Scientist: The target is the PH domain of sterol 3-beta-glucosyltransferase from Leptosphaeria maculans: DVSKTGYLSKRGRSKHNRYWFILRGDVLAYYTNPAELYFPRNRINLQYAISAEVLEPKRKGDEETSFVVTTDERTYQFKADSVASAREWVKSIQKVIF

The starting nanobody, numbered sequentially, is: QVQLQESGGGLVQAGGSLRLSCAASGTTLRNAIMGWYRQAPGKQREWVAGIIIDDITYYADFVKGRFTISRDNAKNTVFLQMNSLKPEDTAVYYCNRPGLYRNRGYDPWGKGTQVTVSS

Colleague: The structures and binding changes here are a computational model's predictions, not observations.

Scientist: In the model, do I53G, D54S and Y58F together tighten or loosen the complex?

Colleague: They loosen it greatly, leaving no reliable predicted pose. All three lie in CDR2. Originally, the binder's Ile53 rests against target Arg87, Lys91 and Gln94, Asp54 forms salt bridges with Arg87 and Lys91, and Tyr58 meets target Phe98. Losing both bulk and charge plausibly hurts, but no single mutation can be blamed.

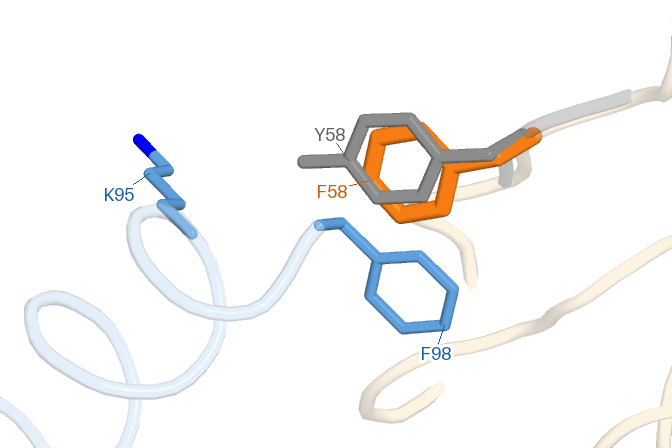
Y58F, overlaid on the earlier pose, near target Lys95 and Phe98, with the old side chain gray, the new one orange and target residues blue. In every panel, a dashed line is a polar contact in that particular model; the text counts only contacts that most of the models share.

Scientist: I52W: keep or toss, binding-wise?

Colleague: Toss; predicted binding is far worse. Ile52 in CDR2 fits against target Gln94, Lys95 and Phe98. With tryptophan the model finds no convincing arrangement, perhaps because the large rings cannot fit there.

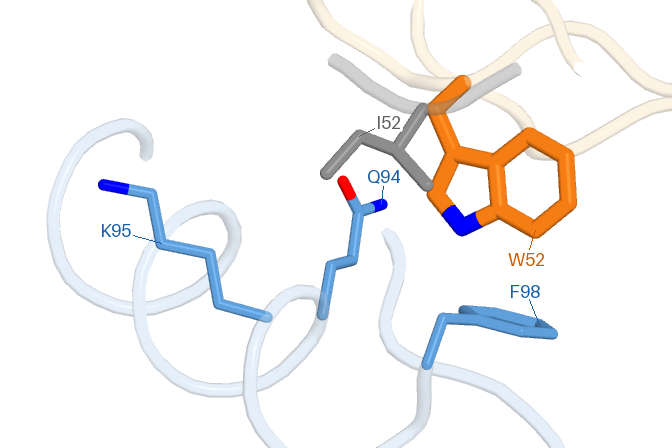
I52W beside target Gln94, Lys95 and Phe98.

Scientist: True or false: with Y58R, the binder no longer binds as well as the running best.

Colleague: False; it is predicted to bind better, and becomes the running best. Arginine touches target Phe98 as tyrosine does, while binder Ile33 and framework Trp47 lose contact with it. The contacts alone don't explain the gain, though a positive charge could suit Phe98's aromatic ring or the chain terminus there.

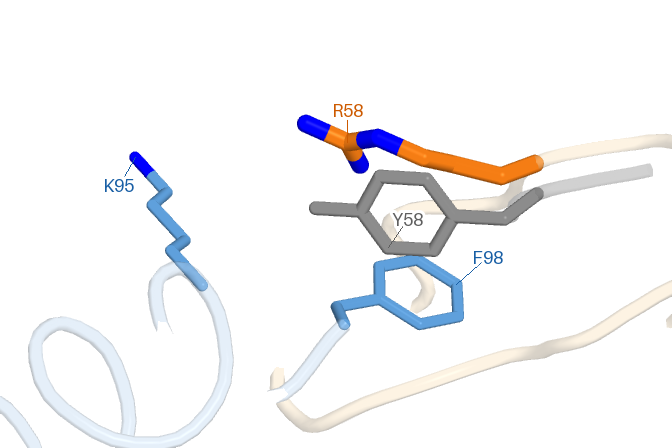
Y58R beside target Lys95 and Phe98.

Scientist: Does R102Y tighten or loosen the modelled complex?

Colleague: Neither; it is about unchanged, so Arg102 stays. In the running best, this CDR3 arginine only grazes target Thr70 and Thr75. Tyrosine lies against target Ile50 and Asp72 and hydrogen-bonds to Asp72's backbone, but binder Asn31 loses its hydrogen bond to target Arg87. The gains and loss may cancel.

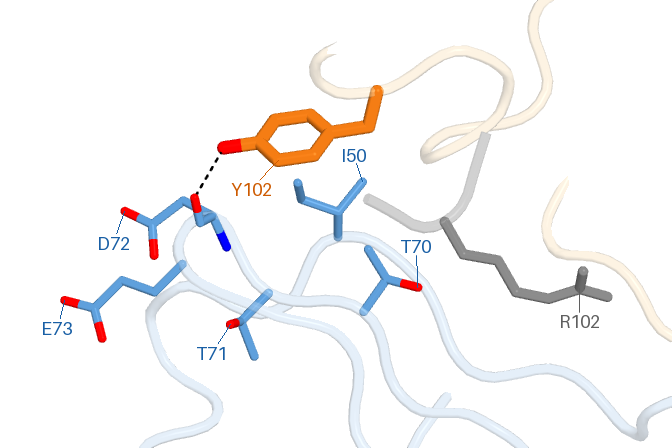
R102Y near target Ile50, Thr70 and Asp72, with the old binder overlaid on the new pose.

Scientist: Keep or toss I53T?

Colleague: Toss; computed binding drops sharply, and the pose becomes uncertain. The binder's Ile53 contacts helical target residues Arg87, Lys91 and Gln94, and makes a backbone hydrogen bond to Gln94. Threonine is also branched, but smaller and polar, so it probably covers the hydrocarbon stems of those side chains poorly.

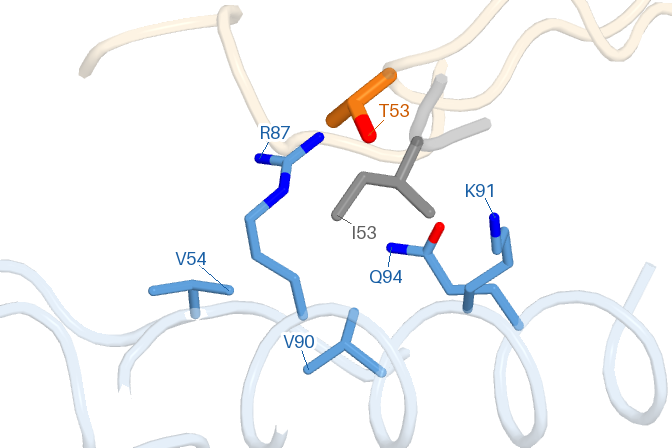
I53T, overlaid on the earlier pose, among target Arg87, Val90, Lys91 and Gln94.

Scientist: True or false: with I53E, the binder falls short of the running best.

Colleague: True, by a wide predicted margin, again without a dependable pose. Glutamate might seem a natural partner for target Arg87 and Lys91. Taken with threonine, though, it suggests this spot needs a nonpolar side chain despite its charged surroundings.

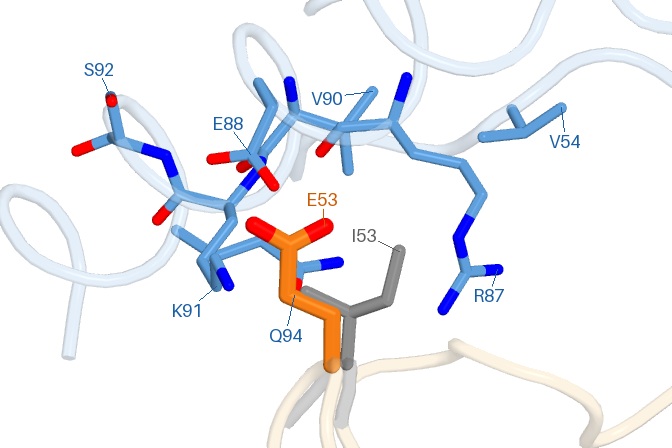
I53E, overlaid on the earlier pose, among target Arg87, Val90, Lys91 and Gln94.

Scientist: In the model, does R30I tighten or loosen the complex?

Colleague: Neither, to any real extent, and Arg30 stays. This CDR1 arginine forms a salt bridge with target Glu64, whereas isoleucine makes no lasting contact. The bridge seems to add little, as is common when water competes for the charges.

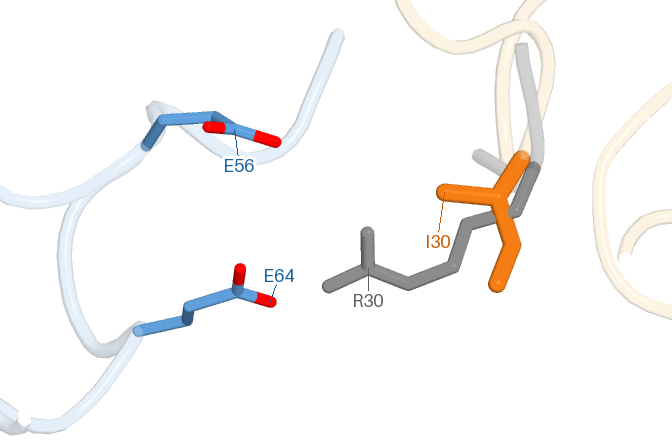
R30I near target Glu56 and Glu64.

Scientist: Is T57L one to keep or toss?

Colleague: Toss; predicted binding worsens greatly. Thr57 in CDR2 merely brushes target Phe98, and leucine has no consistent partner. Binder Ile33 gains target Ser51 and Phe98 but loses Ile97. That hardly explains such a drop; threonine may help maintain CDR2's shape.

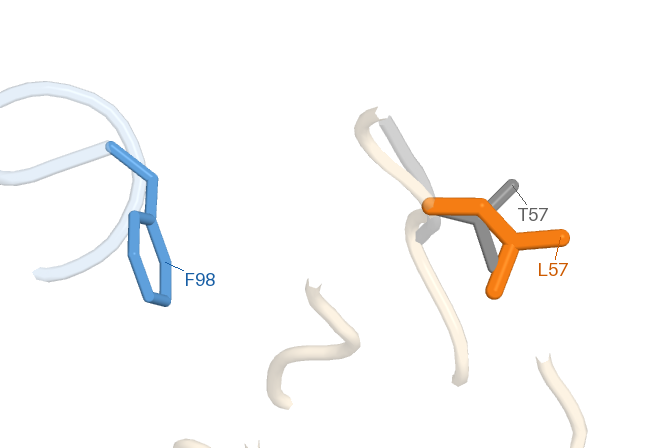
T57L near target Phe98.

Scientist: True or false: G99L leaves the binder weaker than the running best.

Colleague: True, it is predicted to bind less well. Glycine and leucine at this CDR3 position both only skim target Ile50 and Ser51, and binder Ile53 even gains target Val90. The contacts offer no explanation, but the loop may need glycine's backbone freedom.

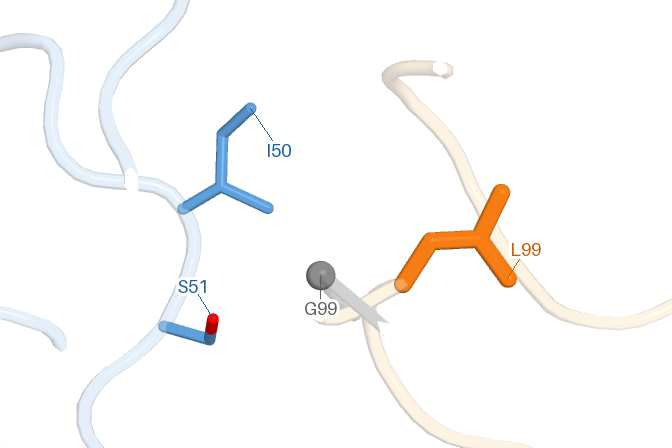
G99L near target Ile50 and Ser51.

Scientist: Does R58F tighten or loosen the computed complex?

Colleague: It loosens it greatly. Phenylalanine still meets target Phe98, and binder Ile33 and Trp47 regain their contacts with it. Since arginine also beats tyrosine, its charge or hydrogen bonding probably matters more than aromatic contact here.

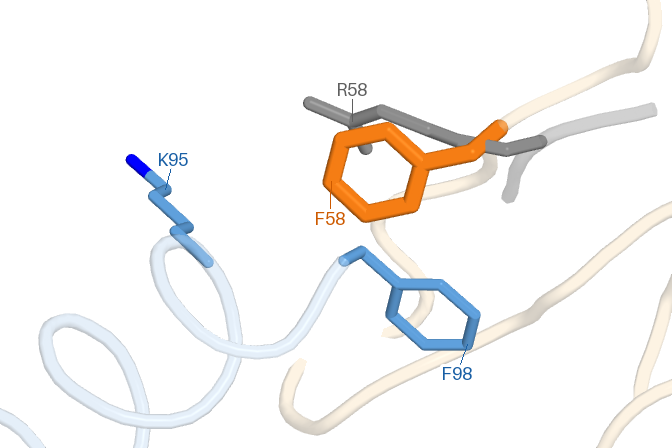
R58F beside target Lys95 and Phe98.

Scientist: T57E: keep or toss?

Colleague: Toss; modelled binding worsens. Glutamate gives up threonine's faint contact with target Phe98, while binder Ile33 picks up target Ser51 and Phe98. Both a greasy and a charged replacement lose ground, consistent with a structural role for Thr57.

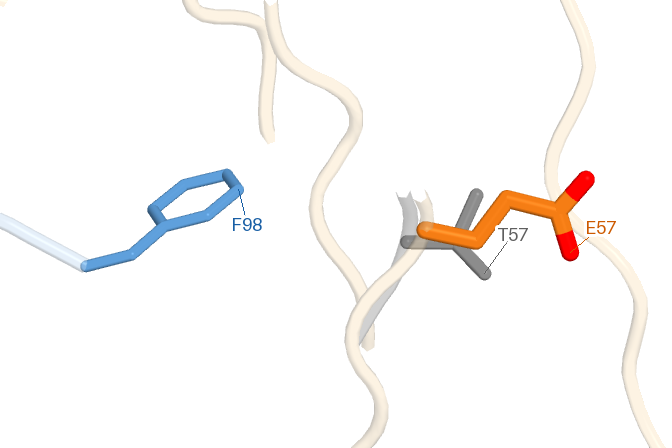
T57E near target Phe98.

Scientist: True or false: with I33M, the binder no longer matches the running best.

Colleague: False; predicted binding improves, making this variant the running best. Ile33 in CDR1 touches target Gln94 and Ile97. Methionine retains both, adds Ser51 and Phe98, and makes a backbone hydrogen bond to target Glu53. Its longer, flexible chain seems to span the strand and helix better.

Elsewhere, binder Trp47 and Ile53 gain target Phe98 and Val90 respectively, and Pro98 gains a backbone hydrogen bond to target Ser51. Binder Asn31 loses its backbone bond to Gln94, and Ile52 loses Lys95.

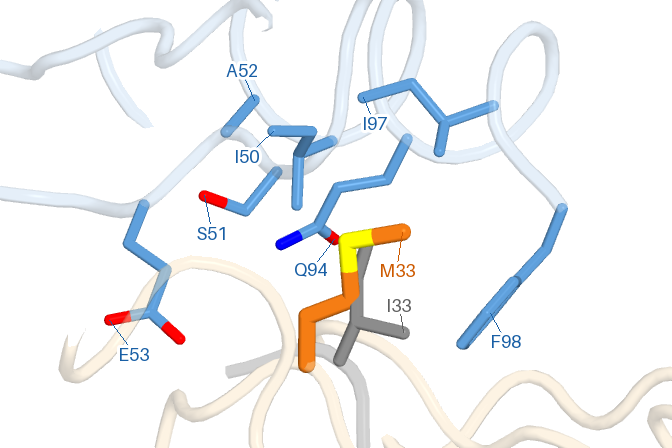
I33M among target Ser51, Glu53, Gln94, Ile97 and Phe98.

Scientist: Do T27F, R30A and I56T together tighten or loosen the modelled complex?

Colleague: Neither; it is roughly unchanged, so none is carried forward. In CDR1, Phe27 grazes target Glu56, where threonine makes no regular contact. Ala30 gives up both the bridge to target Glu64 and a possible repulsion from Arg87. In CDR2, Thr56 meets target Phe98, whereas isoleucine meets Lys91.

The pose shifts: binder Thr28 and Asn31 gain hydrogen bonds to target Glu56 and Val54 respectively. However, binder Met33's bond to Glu53, Trp47's contact with Phe98 and Asp54's bridge to Arg87 disappear. It looks like an even trade.

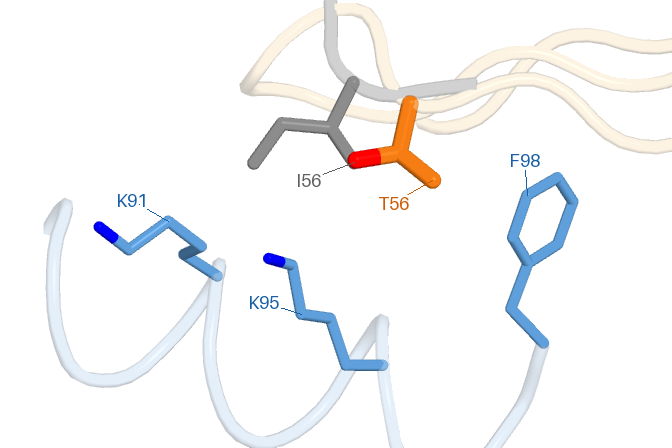
I56T near target Lys91, Lys95 and Phe98.

Scientist: What about T27F and I56T with R97Y: keep or toss?

Colleague: Keep; predicted binding improves, and all three enter the running best. In CDR3, Tyr97 replaces arginine's salt bridge to target Glu53 with a hydrogen bond and close packing. Phe27 has no stable contact, and Thr56 leaves target Lys91 to brush Lys95 and Phe98.

Binder Thr28 gains packing and a hydrogen bond with target Glu56, and Arg30 a backbone bond to Arg87. Met33 loses its bond to Glu53, and both it and Trp47 release Phe98. Tyrosine is a plausible contributor, but no variant isolates it.

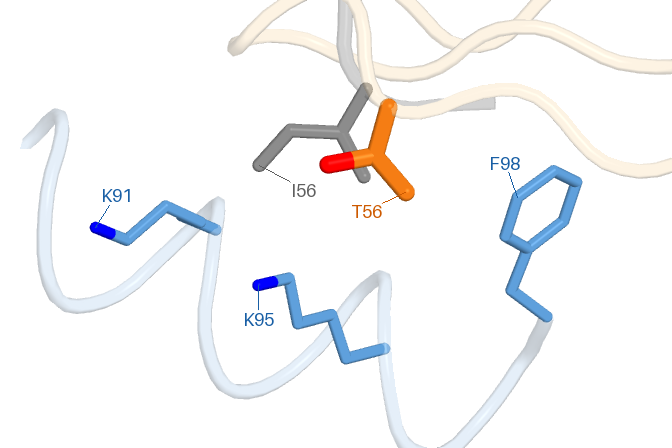
I56T in this combination, near target Lys91, Lys95 and Phe98.

Scientist: True or false: with I51R, D54L and G99L, the binder trails the running best.

Colleague: True; predicted binding is much poorer, with no trustworthy pose. In the running best, binder Asp54 touches target Lys91 and forms a salt bridge with Lys95, which leucine cannot do. Binder Ile51 and Gly99 hardly reach the target, so replacing them may disturb their loops. G99L is unfavorable alone in an earlier design, but the shares here are unknown.

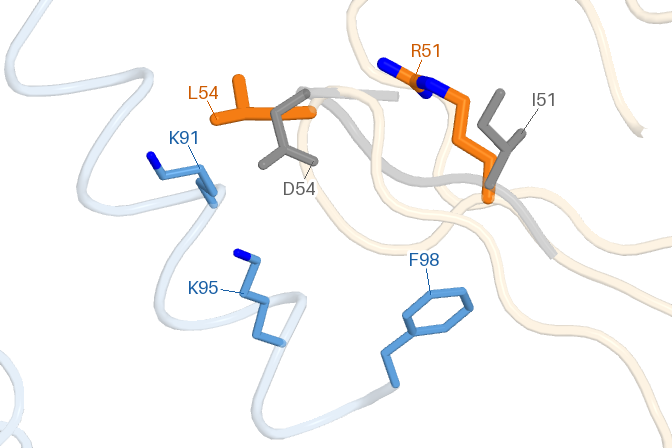
D54L and I51R, overlaid on the earlier pose, near target Lys91, Lys95 and Phe98.

Scientist: In the model, does R58T tighten or loosen the complex?

Colleague: It loosens it greatly. Arg58 now both lies against target Phe98 and hydrogen-bonds to its backbone, while threonine scarcely reaches it. Binder Thr28 also loses target Glu56, and Arg30 its bond to Arg87. New contacts from binder Met33, Trp47 and Pro98 don't compensate, suggesting that arginine's reach and positive tip anchor this edge.

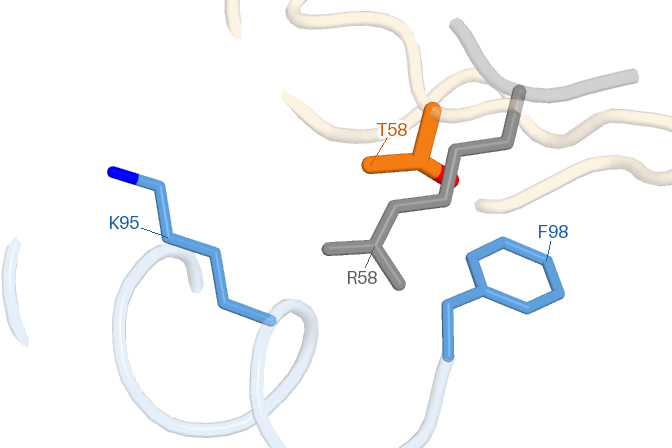
R58T beside target Lys95 and Phe98.

Scientist: P98K: keep or toss?

Colleague: Toss; computed binding worsens. The binder's Pro98 in CDR3 rests on target Ser51. Lysine makes a backbone hydrogen bond there and touches target Ile50, and binder Met33 and Leu100 gain contacts too. But binder Tyr101 loses Ile50, Arg102 its bridge to target Glu53, and Arg30 its bond to Arg87. Proline's rigidity may hold the loop in position.

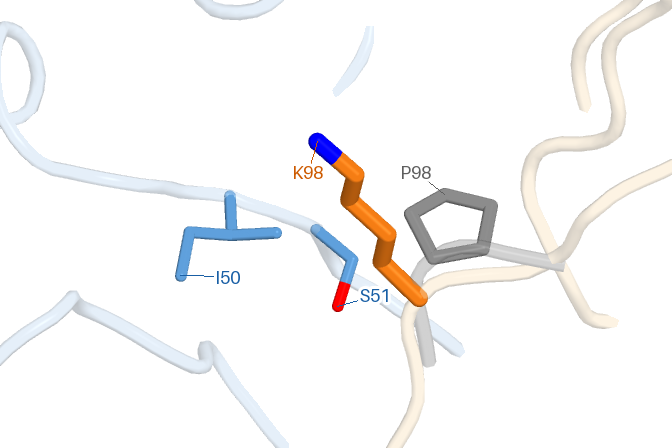
P98K beside target Ile50 and Ser51.

Scientist: True or false: with N31F, I53Q and R58F, the binder no longer binds as well as the running best.

Colleague: True, it is predicted to bind far less well. Binder Asn31 hydrogen-bonds to target Glu64 and Arg87, and pairs backbones with Val54. Phenylalanine touches target Val54, Glu56 and Glu64 but makes none of those bonds. Gln53 retains only target Val90 of isoleucine's four helix partners. Phe58 contacts Lys95 and Phe98 without arginine's hydrogen bond, and binder Asp54 loses its bridge to Lys95. Any of the three mutations could contribute, though R58F is already damaging alone in an earlier design.

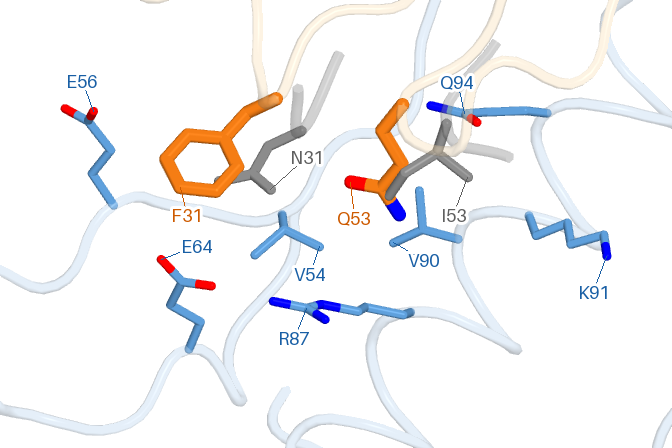
N31F and I53Q near target Val54, Glu64, Arg87, Val90 and Gln94.

Scientist: Which design is best overall?

Colleague: The one carrying T27F, I33M, I56T, Y58R and R97Y. It is predicted to bind far better than the start, with a confidently modelled interface: QVQLQESGGGLVQAGGSLRLSCAASGFTLRNAMMGWYRQAPGKQREWVAGIIIDDTTRYADFVKGRFTISRDNAKNTVFLQMNSLKPEDTAVYYCNYPGLYRNRGYDPWGKGTQVTVSS

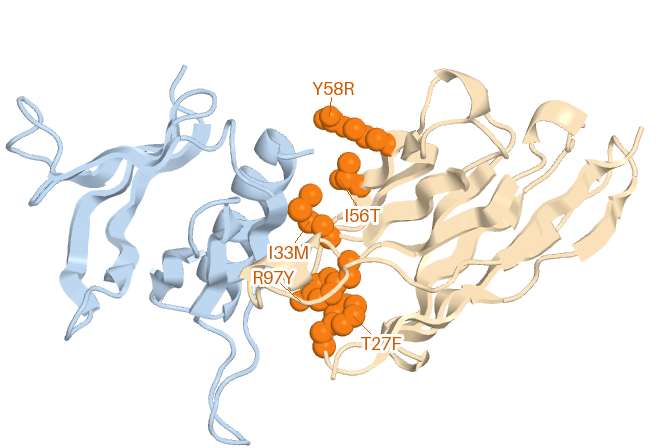
The final complex, with the target pale blue, the binder pale orange and side chains that differ from the start as orange spheres.

Scientist: What does this target want from a binder?

Colleague: The predictions favor close, nonpolar coverage of the target helix from Arg87 to Ile97. That means isoleucine at binder positions 52 and 53, and flexible methionine at 33, reaching across to target Ser51. They favor arginine at binder position 58, against target Phe98. That residue ends the sequence shown, so the preference might differ in a longer protein.

Around this core, the best design uses Asp54 against target Lys95, Asn31 for hydrogen bonds to target Val54, Glu64 and Arg87, and Tyr97 against target Glu53, though none is tested alone. Binder positions 30 and 102 tolerate the single replacements tried.

The predictions argue against tryptophan at binder position 52, polar or charged residues at 53, and aromatic or short ones at 58. They also favor retaining binder Thr57, Pro98 and Gly99, which touch little of the target but may shape the loops that do.